# Substitutions in an antibody Fv modelled against Cas2

The target was the CRISPR-associated endoribonuclease Cas2.

Target sequence: MLVLVVYDINTKFKHGEKRLLKIGQKCHSYGRRVQNSTYECIVDQSEYLKLKKAILDIIEMEVDSVRFYNLGKNYRTKIEVYGLDNGIDVDDNLIF

Starting Fv, with each chain numbered sequentially: VH: QITLKESGPTLVKPTQTLTLTCTVSGFSLTRYQVHWIRQPPGKALEWLGVIFPDGSALYNAAFMSRLTITKDNSKNQVVLTMNNMDPVDTATYYCARVDNMAGYLAYWGQGTLVTVSS VL: DIQMTQSPSSLSASVGDRVTITCKASQDIIDDLAWYQQKPGKAPKLLIYDASSRHTGVPDRFSGSGYGTDFTFTISSLQPEDIATYFCQQDDDASWTFGQGTKLEIK

Folding the sequences together gives this model.
């Protein structure tokens, strides 16, 4: 399934720049950055919960936010892209 | 002041189900996740699992067949249930929370020793 | 799971000595490592996070270093109150794993 992870880290608070870096690193293990602070992660349920644990152990709940959007298995029909596309198409024909 | 405290039986017979309660104060279970960790006497700590703010949980694969973590947000309680206890499960059981500024466990309960024997 | 191998398993030193403890990870964990102190009958206390950062209120004599798979924890001048077991913990997405610990005693 594809899970869209969207986060907003308050870098004005102590360790905010480090939290931002670490969240990107955890997301990168499961997916690709498609916008600033937005990752498309290809995961099964177990991998999703592992990613969720890692992110929720990093964020500062009083000043940061994160959203997880589950687009399911048939996610290609739910995504439209216009303009510059920095993401990877998840078609089987992709070359990395 | 962030506190966590474990409570429950200290002696359990083999094959019985262990139920431990972690009572928390100083933070909301709707916003923070809580971890369970155990330490067999003289051995390394073992992470058991975590309960998320939304009430779902993630378990260590070694324990997931017999481990359940639940919570009651209004009572500030997290509950560990472990089925089919064996003498090798004798350990001190802790509930704990990370300090999110560090990303590692900084707030620990005092721990409760659970002995599994006939 | 990532395995953590800690050495030595025990250590005796005198007050004022420099003490060094190592952890090795079975795979690259970058700097995702913490060090804890555990005194008998007590819960662990977080000392070092992200390999080298001291947690709030931790004395300057405690330090950590390392990157990748090899990590070092140092007490620059051992004090009597530092008698404890010290152990590392890696931060894996799946589950946390902990070193076996190093029991530190005063001669």
């Amino acid at each position: 399934m594809l899970v869209l992870v969207v986060y907003d880290i308050n870098t004005k608070f102590k360790h905010g720049e480090k939290r931002l870096l670490k969240i990107g690193q955890k997301c990168h293990s499961y997916g690709r950055r498609v916008q600033n602070s937005t990752y498309e992660c290809i995961v099964d349920q177990s991998e999703y919960l592992k990613l969720k644990k890692a992110i929720l152990d990093i964020i500062e709940m009083e000043v940061d936010s994160v959203r997880f959007y589950n687009l399911g298995k048939n996610y290609r029909t739910k995504i439209e892209v216009y303009g510059l596309d920095n993401g990877i198409d998840v078609d089987d024909n992709l070359i990395f | 002041q962030i506190t966590l405290k474990e409570s429950g039986p200290t002696l359990v017979k083999p094959t019985q189900t262990l139920t431990l309660t972690c009572t928390v104060s100083g933070f909301s279970l709707t916003r923070y996740q809580v971890h369970w960790i155990r330490q067999p006497p003289g051995k390394a700590l073992e992470w058991l699992g975590v309960i998320f703010p939304d009430g779902s949980a993630l378990y260590n694969a070694a324990f997931m067949s017999r481990l359940t973590i639940t919570k009651d947000n209004s009572k500030n309680q997290v509950v560990l249930t472990m089925n089919n206890m064996d003498p090798v499960d004798t350990a001190t059981y802790y509930c704990a929370r990370v300090d999110n500024m560090a990303g590692y466990l900084a707030y620990w309960g005092q721990g409760t020793l659970v002995t599994v024997s006939s | 799971d990532i395995q953590m191998t800690q050495s030595p398993s025990s250590l005796s030193a005198s007050v004022g000595d420099r003490v060094t403890i190592t952890c090795k990870a079975s795979q690259d964990i970058i700097d995702d490592l913490a060090w804890y102190q555990q005194k008998p009958g007590k819960a662990p206390k977080l000392l070092i996070y992200d390999a080298s950062s001291r947690h709030t209120g931790v004395p300057d004599r405690f330090s950590g270093s390392g990157y990748g798979t090899d990590f070092t924890f140092t007490i620059s001048s051992l004090q009597p109150e530092d008698i404890a077991t010290y152990f590392c913990q890696q931060d894996d997405d799946a589950s946390w794993t902990f070193g076996q610990g190093t029991k530190l005693e005063i001669k």

All structures and binding effects below are computed predictions, not measurements.

## Trial 1: VH M101D

Against the target, the VH M101D variant was predicted to perform far better than the starting design, and it became the incumbent. In CDR-H3, Met101 had rested against target Lys14 and His15. Aspartate kept that packing and added hydrogen bonds to the backbone and side chain of His15, while its own backbone bonded to target Glu60. VL Asp31 also gained a salt bridge to target Lys22. A carboxylate probably suited this polar, partly basic patch well enough to outweigh the nearby negative charge of Glu60.

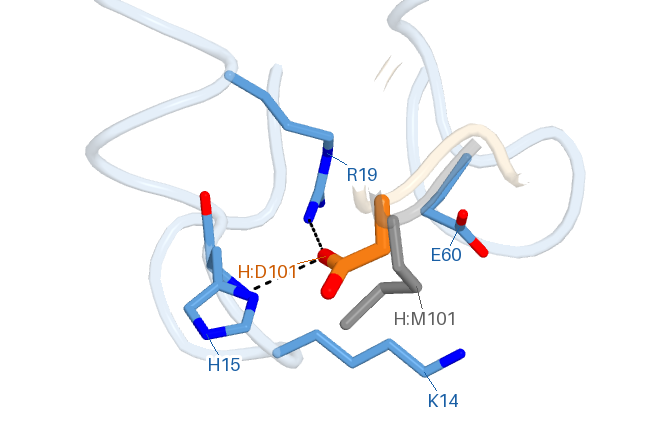
VH M101D is shown with the old side chain in gray, the new one in orange, and target Lys14, His15, Arg19 and Glu60 in blue. Dashes in these pictures mark polar contacts in a single prediction; the text goes by what most predictions agree on, which may be fewer bonds.

## Trial 2: VH F52L

Carrying VH F52L, the binder was predicted to bind worse than the incumbent. The CDR-H2 phenylalanine had lain across target Leu49, Lys52 and Lys53, whereas leucine met Lys52 and Leu56. VH His35, Trp47 and Val50 also lost their packing against target Lys53, although VH Gln33 picked some up. The flat ring appeared to cover this helical surface better than a branched side chain.

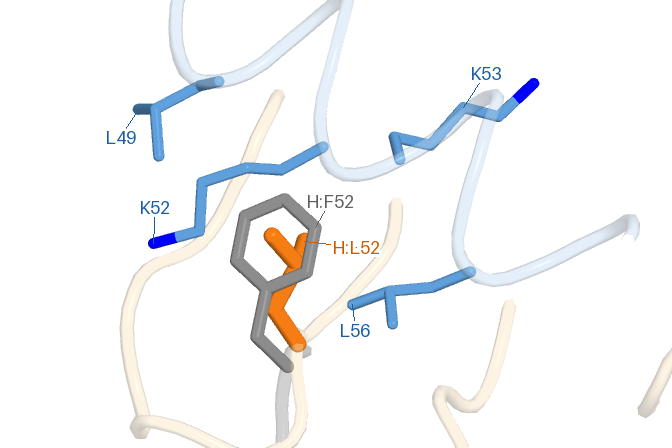
VH F52L is shown with target Leu49, Lys52, Lys53 and Leu56.

## Trial 3: VH Y32N

With VH Y32N, the binder's modelled grip on the target was far worse than the incumbent's. Tyr32 in CDR-H1 had packed against target Met61. The variant could not be placed reliably on the target, so its contacts were unknown. A small, polar amide would plausibly be a poor replacement for a ring beside methionine.

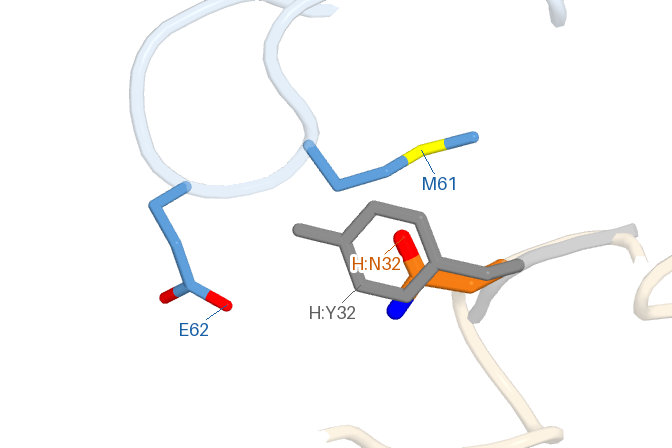
VH Y32N is shown with target Met61 and Glu62.

## Trial 4: VL S95M

VL S95M produced tighter predicted binding and was carried forward. Ser95 in CDR-L3 had only grazed target Lys50, while methionine packed against it, presumably along the hydrocarbon part of the lysine. New packing also appeared between VH Asn100 and target Asp57, and between VL Asp50 and target Lys22, so the benefit may not have been purely local.

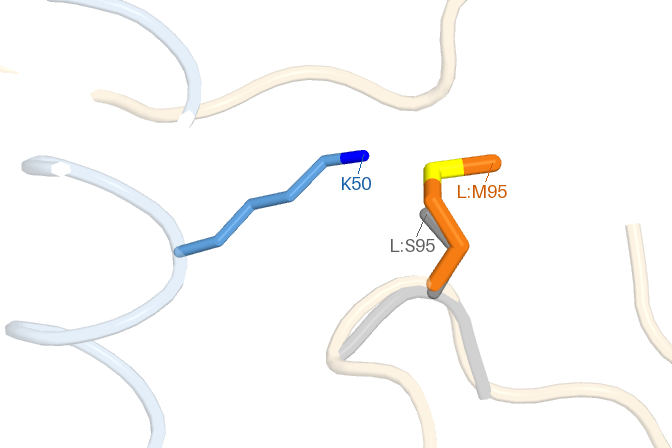
VL S95M is shown with target Lys50.

## Trial 5: VL D50P

The VL D50P variant was predicted to perform on par with the incumbent and was not retained. Asp50 in CDR-L2 had formed salt bridges with target Lys18 and Lys22, and proline preserved only the packing against them. Several VH contacts around target Lys53, Leu56 and Asp57 shifted as well. The salt bridges may have offered little net benefit, as is common for charge pairs that compete with water.

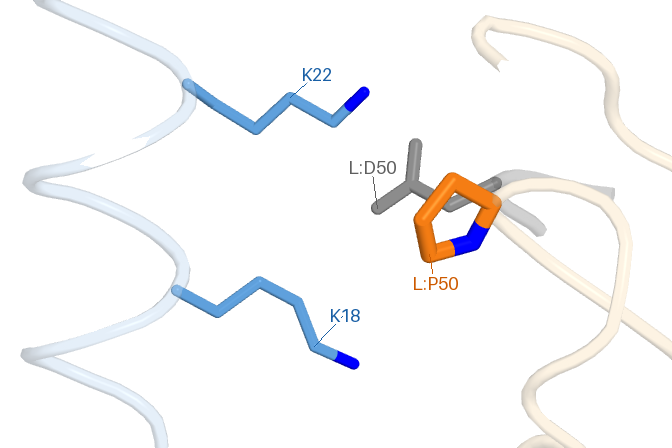
VL D50P is shown with target Lys18 and Lys22.

## Trial 6: VH P53Y

Carrying VH P53Y, the binder was computed to bind worse than the incumbent. Both proline and tyrosine at this CDR-H2 position lay against target Leu56, so the contacts did not explain the decline. Proline may have helped to hold the loop's shape.

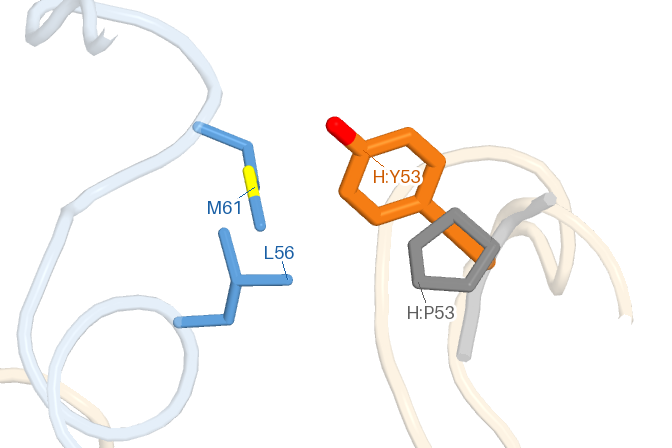
VH P53Y is shown with target Leu56 and Met61.

## Trial 7: VH S56I

With VH S56I, the binder was expected to grip the target about as well as before, and the incumbent stood. Ser56 in CDR-H2 had brushed target Lys52, whereas isoleucine settled against target Leu49. The added hydrophobic contact brought no evident advantage, suggesting that this position was peripheral to binding.

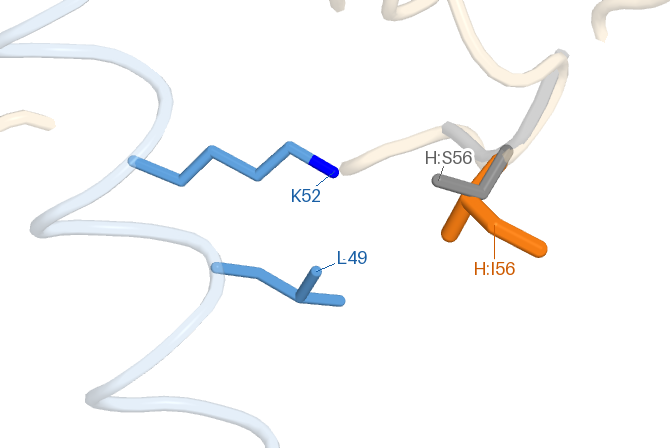
VH S56I is shown with target Leu49 and Lys52.

## Trial 8: VL S53G + VL W96V

VL S53G + VL W96V produced far weaker predicted binding than the incumbent's. Glycine removed a CDR-L2 hydrogen bond to target Lys18. In CDR-L3, Trp96 had covered target Lys53 and Asp57, but valine scarcely reached the lysine. VH His35 lost its contacts with both residues, and new polar contacts from VH Ser56 and VL Asp91 did not compensate. Removing the large ring probably loosened the centre of the interface, although neither substitution was tested alone.

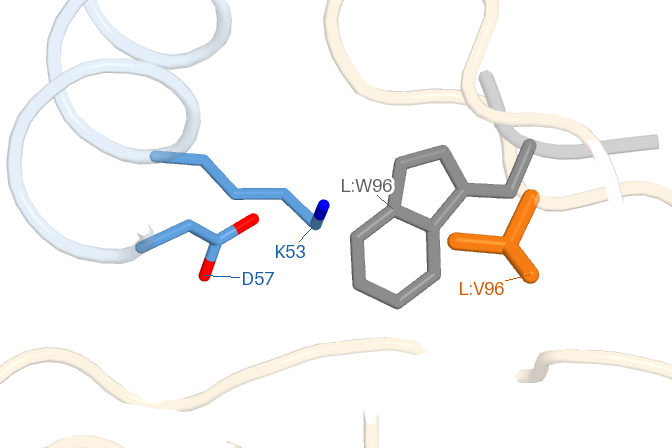
VL W96V is shown with target Lys53 and Asp57.

## Trial 9: VH V50P + VL Y49S

Against the target, the VH V50P + VL Y49S variant was modelled as performing worse than the incumbent. Proline in CDR-H2 still touched target Lys53, as valine had, while the VL framework serine gave up tyrosine's glancing contacts with target His15 and Lys18. VH Gln33 lost its hydrogen bond to the backbone of target Lys53, and VL Asp91 came near the like-charged target Asp57. These modest changes did not reveal which substitution was responsible.

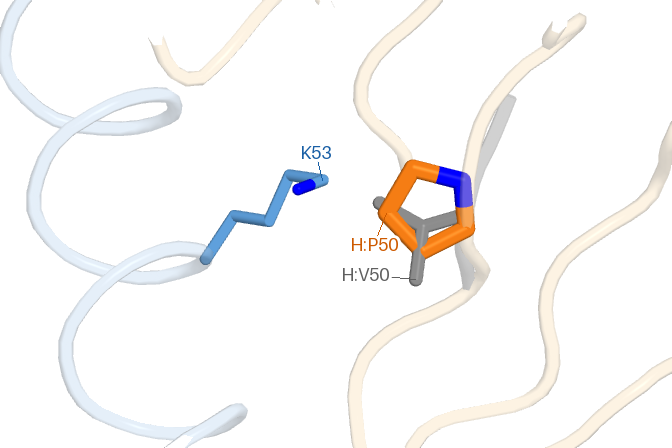
VH V50P is shown with target Lys53.

## Trial 10: VH V50W

Carrying VH V50W, the binder was predicted to bind far worse than the incumbent. Val50 had been part of the cluster of side chains around target Lys53. No dependable bound arrangement emerged for the variant, but a reasonable inference was that tryptophan was too bulky for this crowded site.

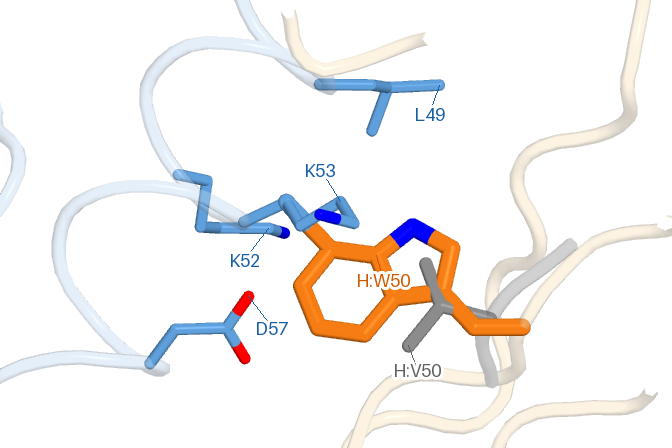
VH V50W is shown with target Leu49, Lys52, Lys53 and Asp57.

## Trial 11: VH D101P

With VH D101P, the binder's predicted grip on the target worsened. In the incumbent, Asp101 by now formed a salt bridge with target Arg19 in addition to its hydrogen bonds with His15 and Glu60. Proline retained only the packing against target Lys14. It has neither a carboxylate nor a backbone amide hydrogen, which probably accounted for the loss of this polar network.

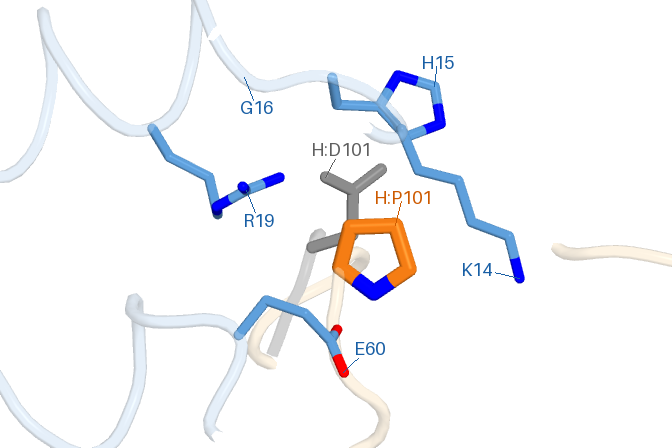
VH D101P is shown with target Lys14, His15, Gly16, Arg19 and Glu60.

## Trial 12: VH Y32Q

VH Y32Q gave weaker computed binding than the incumbent's. Glutamine made only marginal contact with target Leu56 and Met61, in place of tyrosine's packing against Met61. Other VH contacts with target Lys53 and Leu56 also lapsed. Together with Y32N, this suggested that a polar amide could not stand in for the aromatic surface.

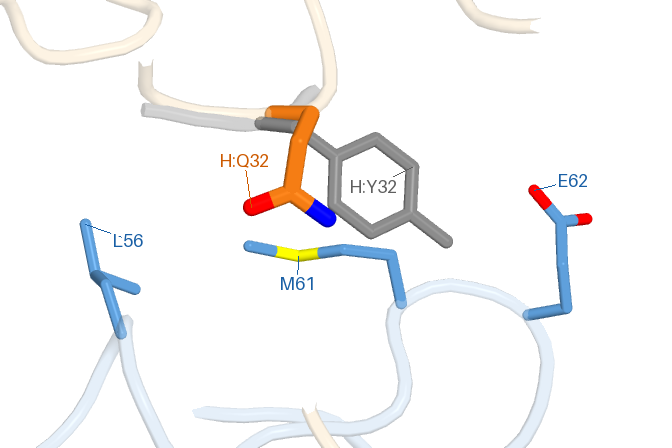
VH Y32Q is shown with target Leu56, Met61 and Glu62.

## Trial 13: VH D101S + VL M95L

The VH D101S + VL M95L variant was predicted to perform worse than the incumbent. Serine still touched target His15 and kept the backbone bond to Glu60, but lost the Lys14 packing, the His15 hydrogen bonds and the Arg19 salt bridge. Leucine did not maintain methionine's contact with target Lys50, and VL Ser53 lost its bond to target Lys18. Loss of the carboxylate was a plausible cause given the other results at VH position 101, but the pairing left this unproven.

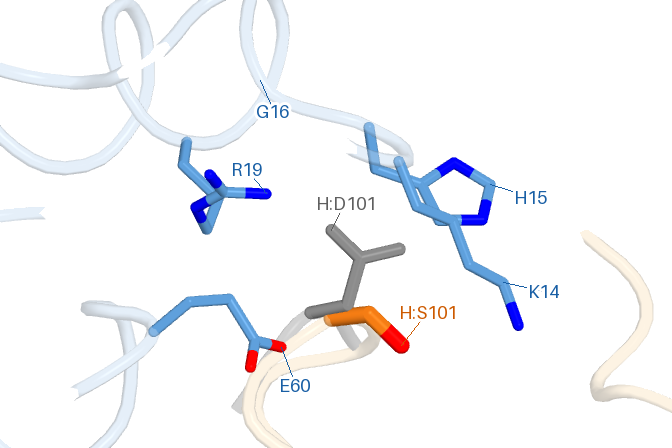
VH D101S is shown with target Lys14, His15, Gly16, Arg19 and Glu60.

## Trial 14: VH F52Y + VL W96R

Carrying VH F52Y + VL W96R, the binder was expected to bind far worse than the incumbent. Both original rings had flanked target Lys53, and the variant's position on the target was too uncertain to assign contacts. Arginine may have been repelled by that lysine, or the added tyrosine hydroxyl may have fitted poorly. The effects could not be separated.

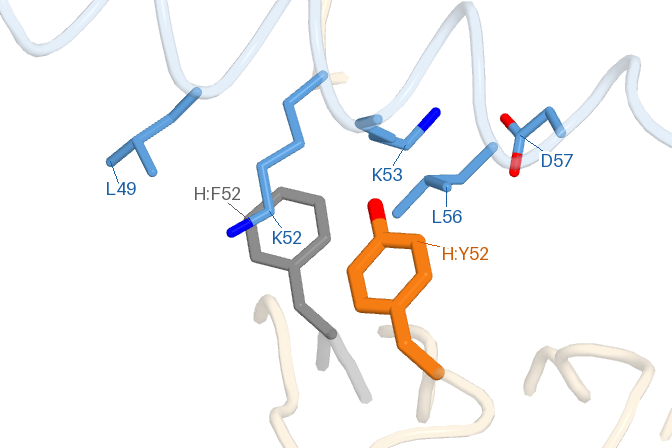
VH F52Y is shown with target Leu49, Lys52, Lys53, Leu56 and Asp57.

## Trial 15: VH F52L + VH G103I

With VH F52L + VH G103I, the modelled grip was far worse than the incumbent's. Leucine again traded target Leu49 and Lys53 for Leu56. In CDR-H3, Gly103 had lightly touched target Asp57, whereas isoleucine pressed against target Lys22 and Ile58, and VH Asn100 lost its bond to the backbone of target Leu56. Because F52L alone had cost less, isoleucine apparently added to the penalty despite its new contacts, perhaps by distorting the loop.

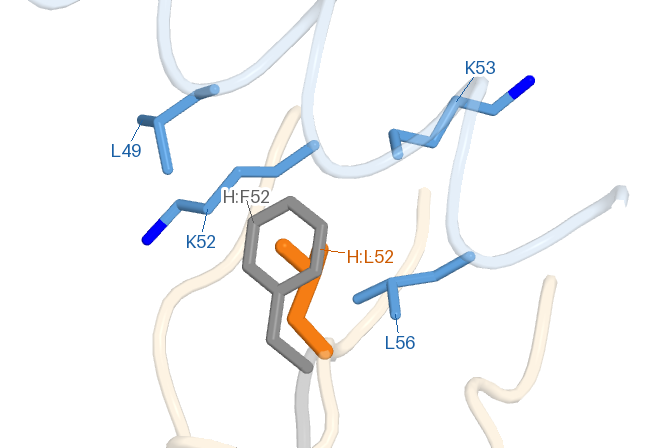
VH F52L is shown with target Leu49, Lys52, Lys53 and Leu56.

## Trial 16: VL D91G + VL M95L

VL D91G + VL M95L produced tighter predicted binding, and both CDR-L3 substitutions were kept. Glycine preserved a backbone hydrogen bond to target Lys26 but gave up the salt bridge to it, and leucine lacked methionine's contact with target Lys50. VH Asn100 gained packing against target Glu60, while some VH contacts with target Lys53 and Leu56 disappeared. The contacts did not readily explain the improvement. VL Asp91 had approached target Asp57 in several earlier variants, so its removal may have eased repulsion, but neither substitution could be credited alone.

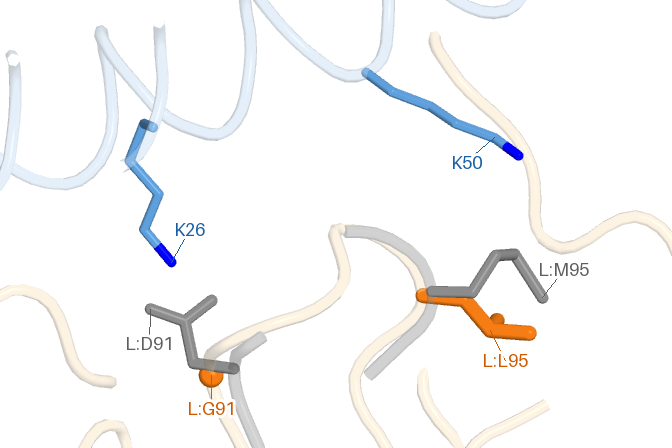
VL D91G + VL M95L is shown with target Lys26 and Lys50.

## Final design and predicted preferences

The best design overall carried VH M101D + VL D91G + VL S95L relative to the starting Fv and was predicted to bind far better, with a confidently modelled interface.

Final sequence: VH: QITLKESGPTLVKPTQTLTLTCTVSGFSLTRYQVHWIRQPPGKALEWLGVIFPDGSALYNAAFMSRLTITKDNSKNQVVLTMNNMDPVDTATYYCARVDNDAGYLAYWGQGTLVTVSS VL: DIQMTQSPSSLSASVGDRVTITCKASQDIIDDLAWYQQKPGKAPKLLIYDASSRHTGVPDRFSGSGYGTDFTFTISSLQPEDIATYFCQQGDDALWTFGQGTKLEIK

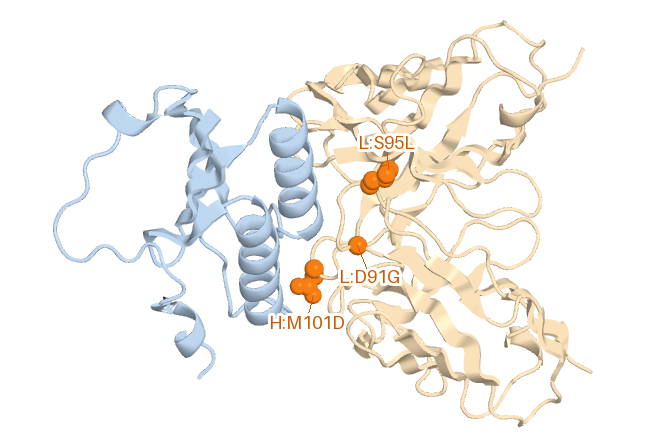
The whole final complex is shown with the target in pale blue, the binder in pale orange and the side chains that differ from the start as orange spheres.

The predictions favored aspartate at VH position 101, where it engaged target His15 and Arg19 and gave the only large gain. They also favored aromatic side chains at the main packing sites: VH Phe52 and VL Trp96 around target Lys53, and VH Tyr32 against target Met61. A compact valine at VH position 50, proline at 53 and glycine at 103 appeared to preserve the fit, although the evidence for Trp96 and Gly103 came from paired substitutions.

Acidic VL residues faced target Lys18, Lys22 and Lys26, but not every salt bridge was needed. VL Asp50 was replaceable by proline, and VL Gly91 with Leu95 was preferred to Asp91 with Met95. The predictions argued against shrinking the aromatic side chains, adding bulk at VH position 50 or 103, removing the carboxylate at VH position 101 and, more tentatively, placing positive charge beside target Lys53.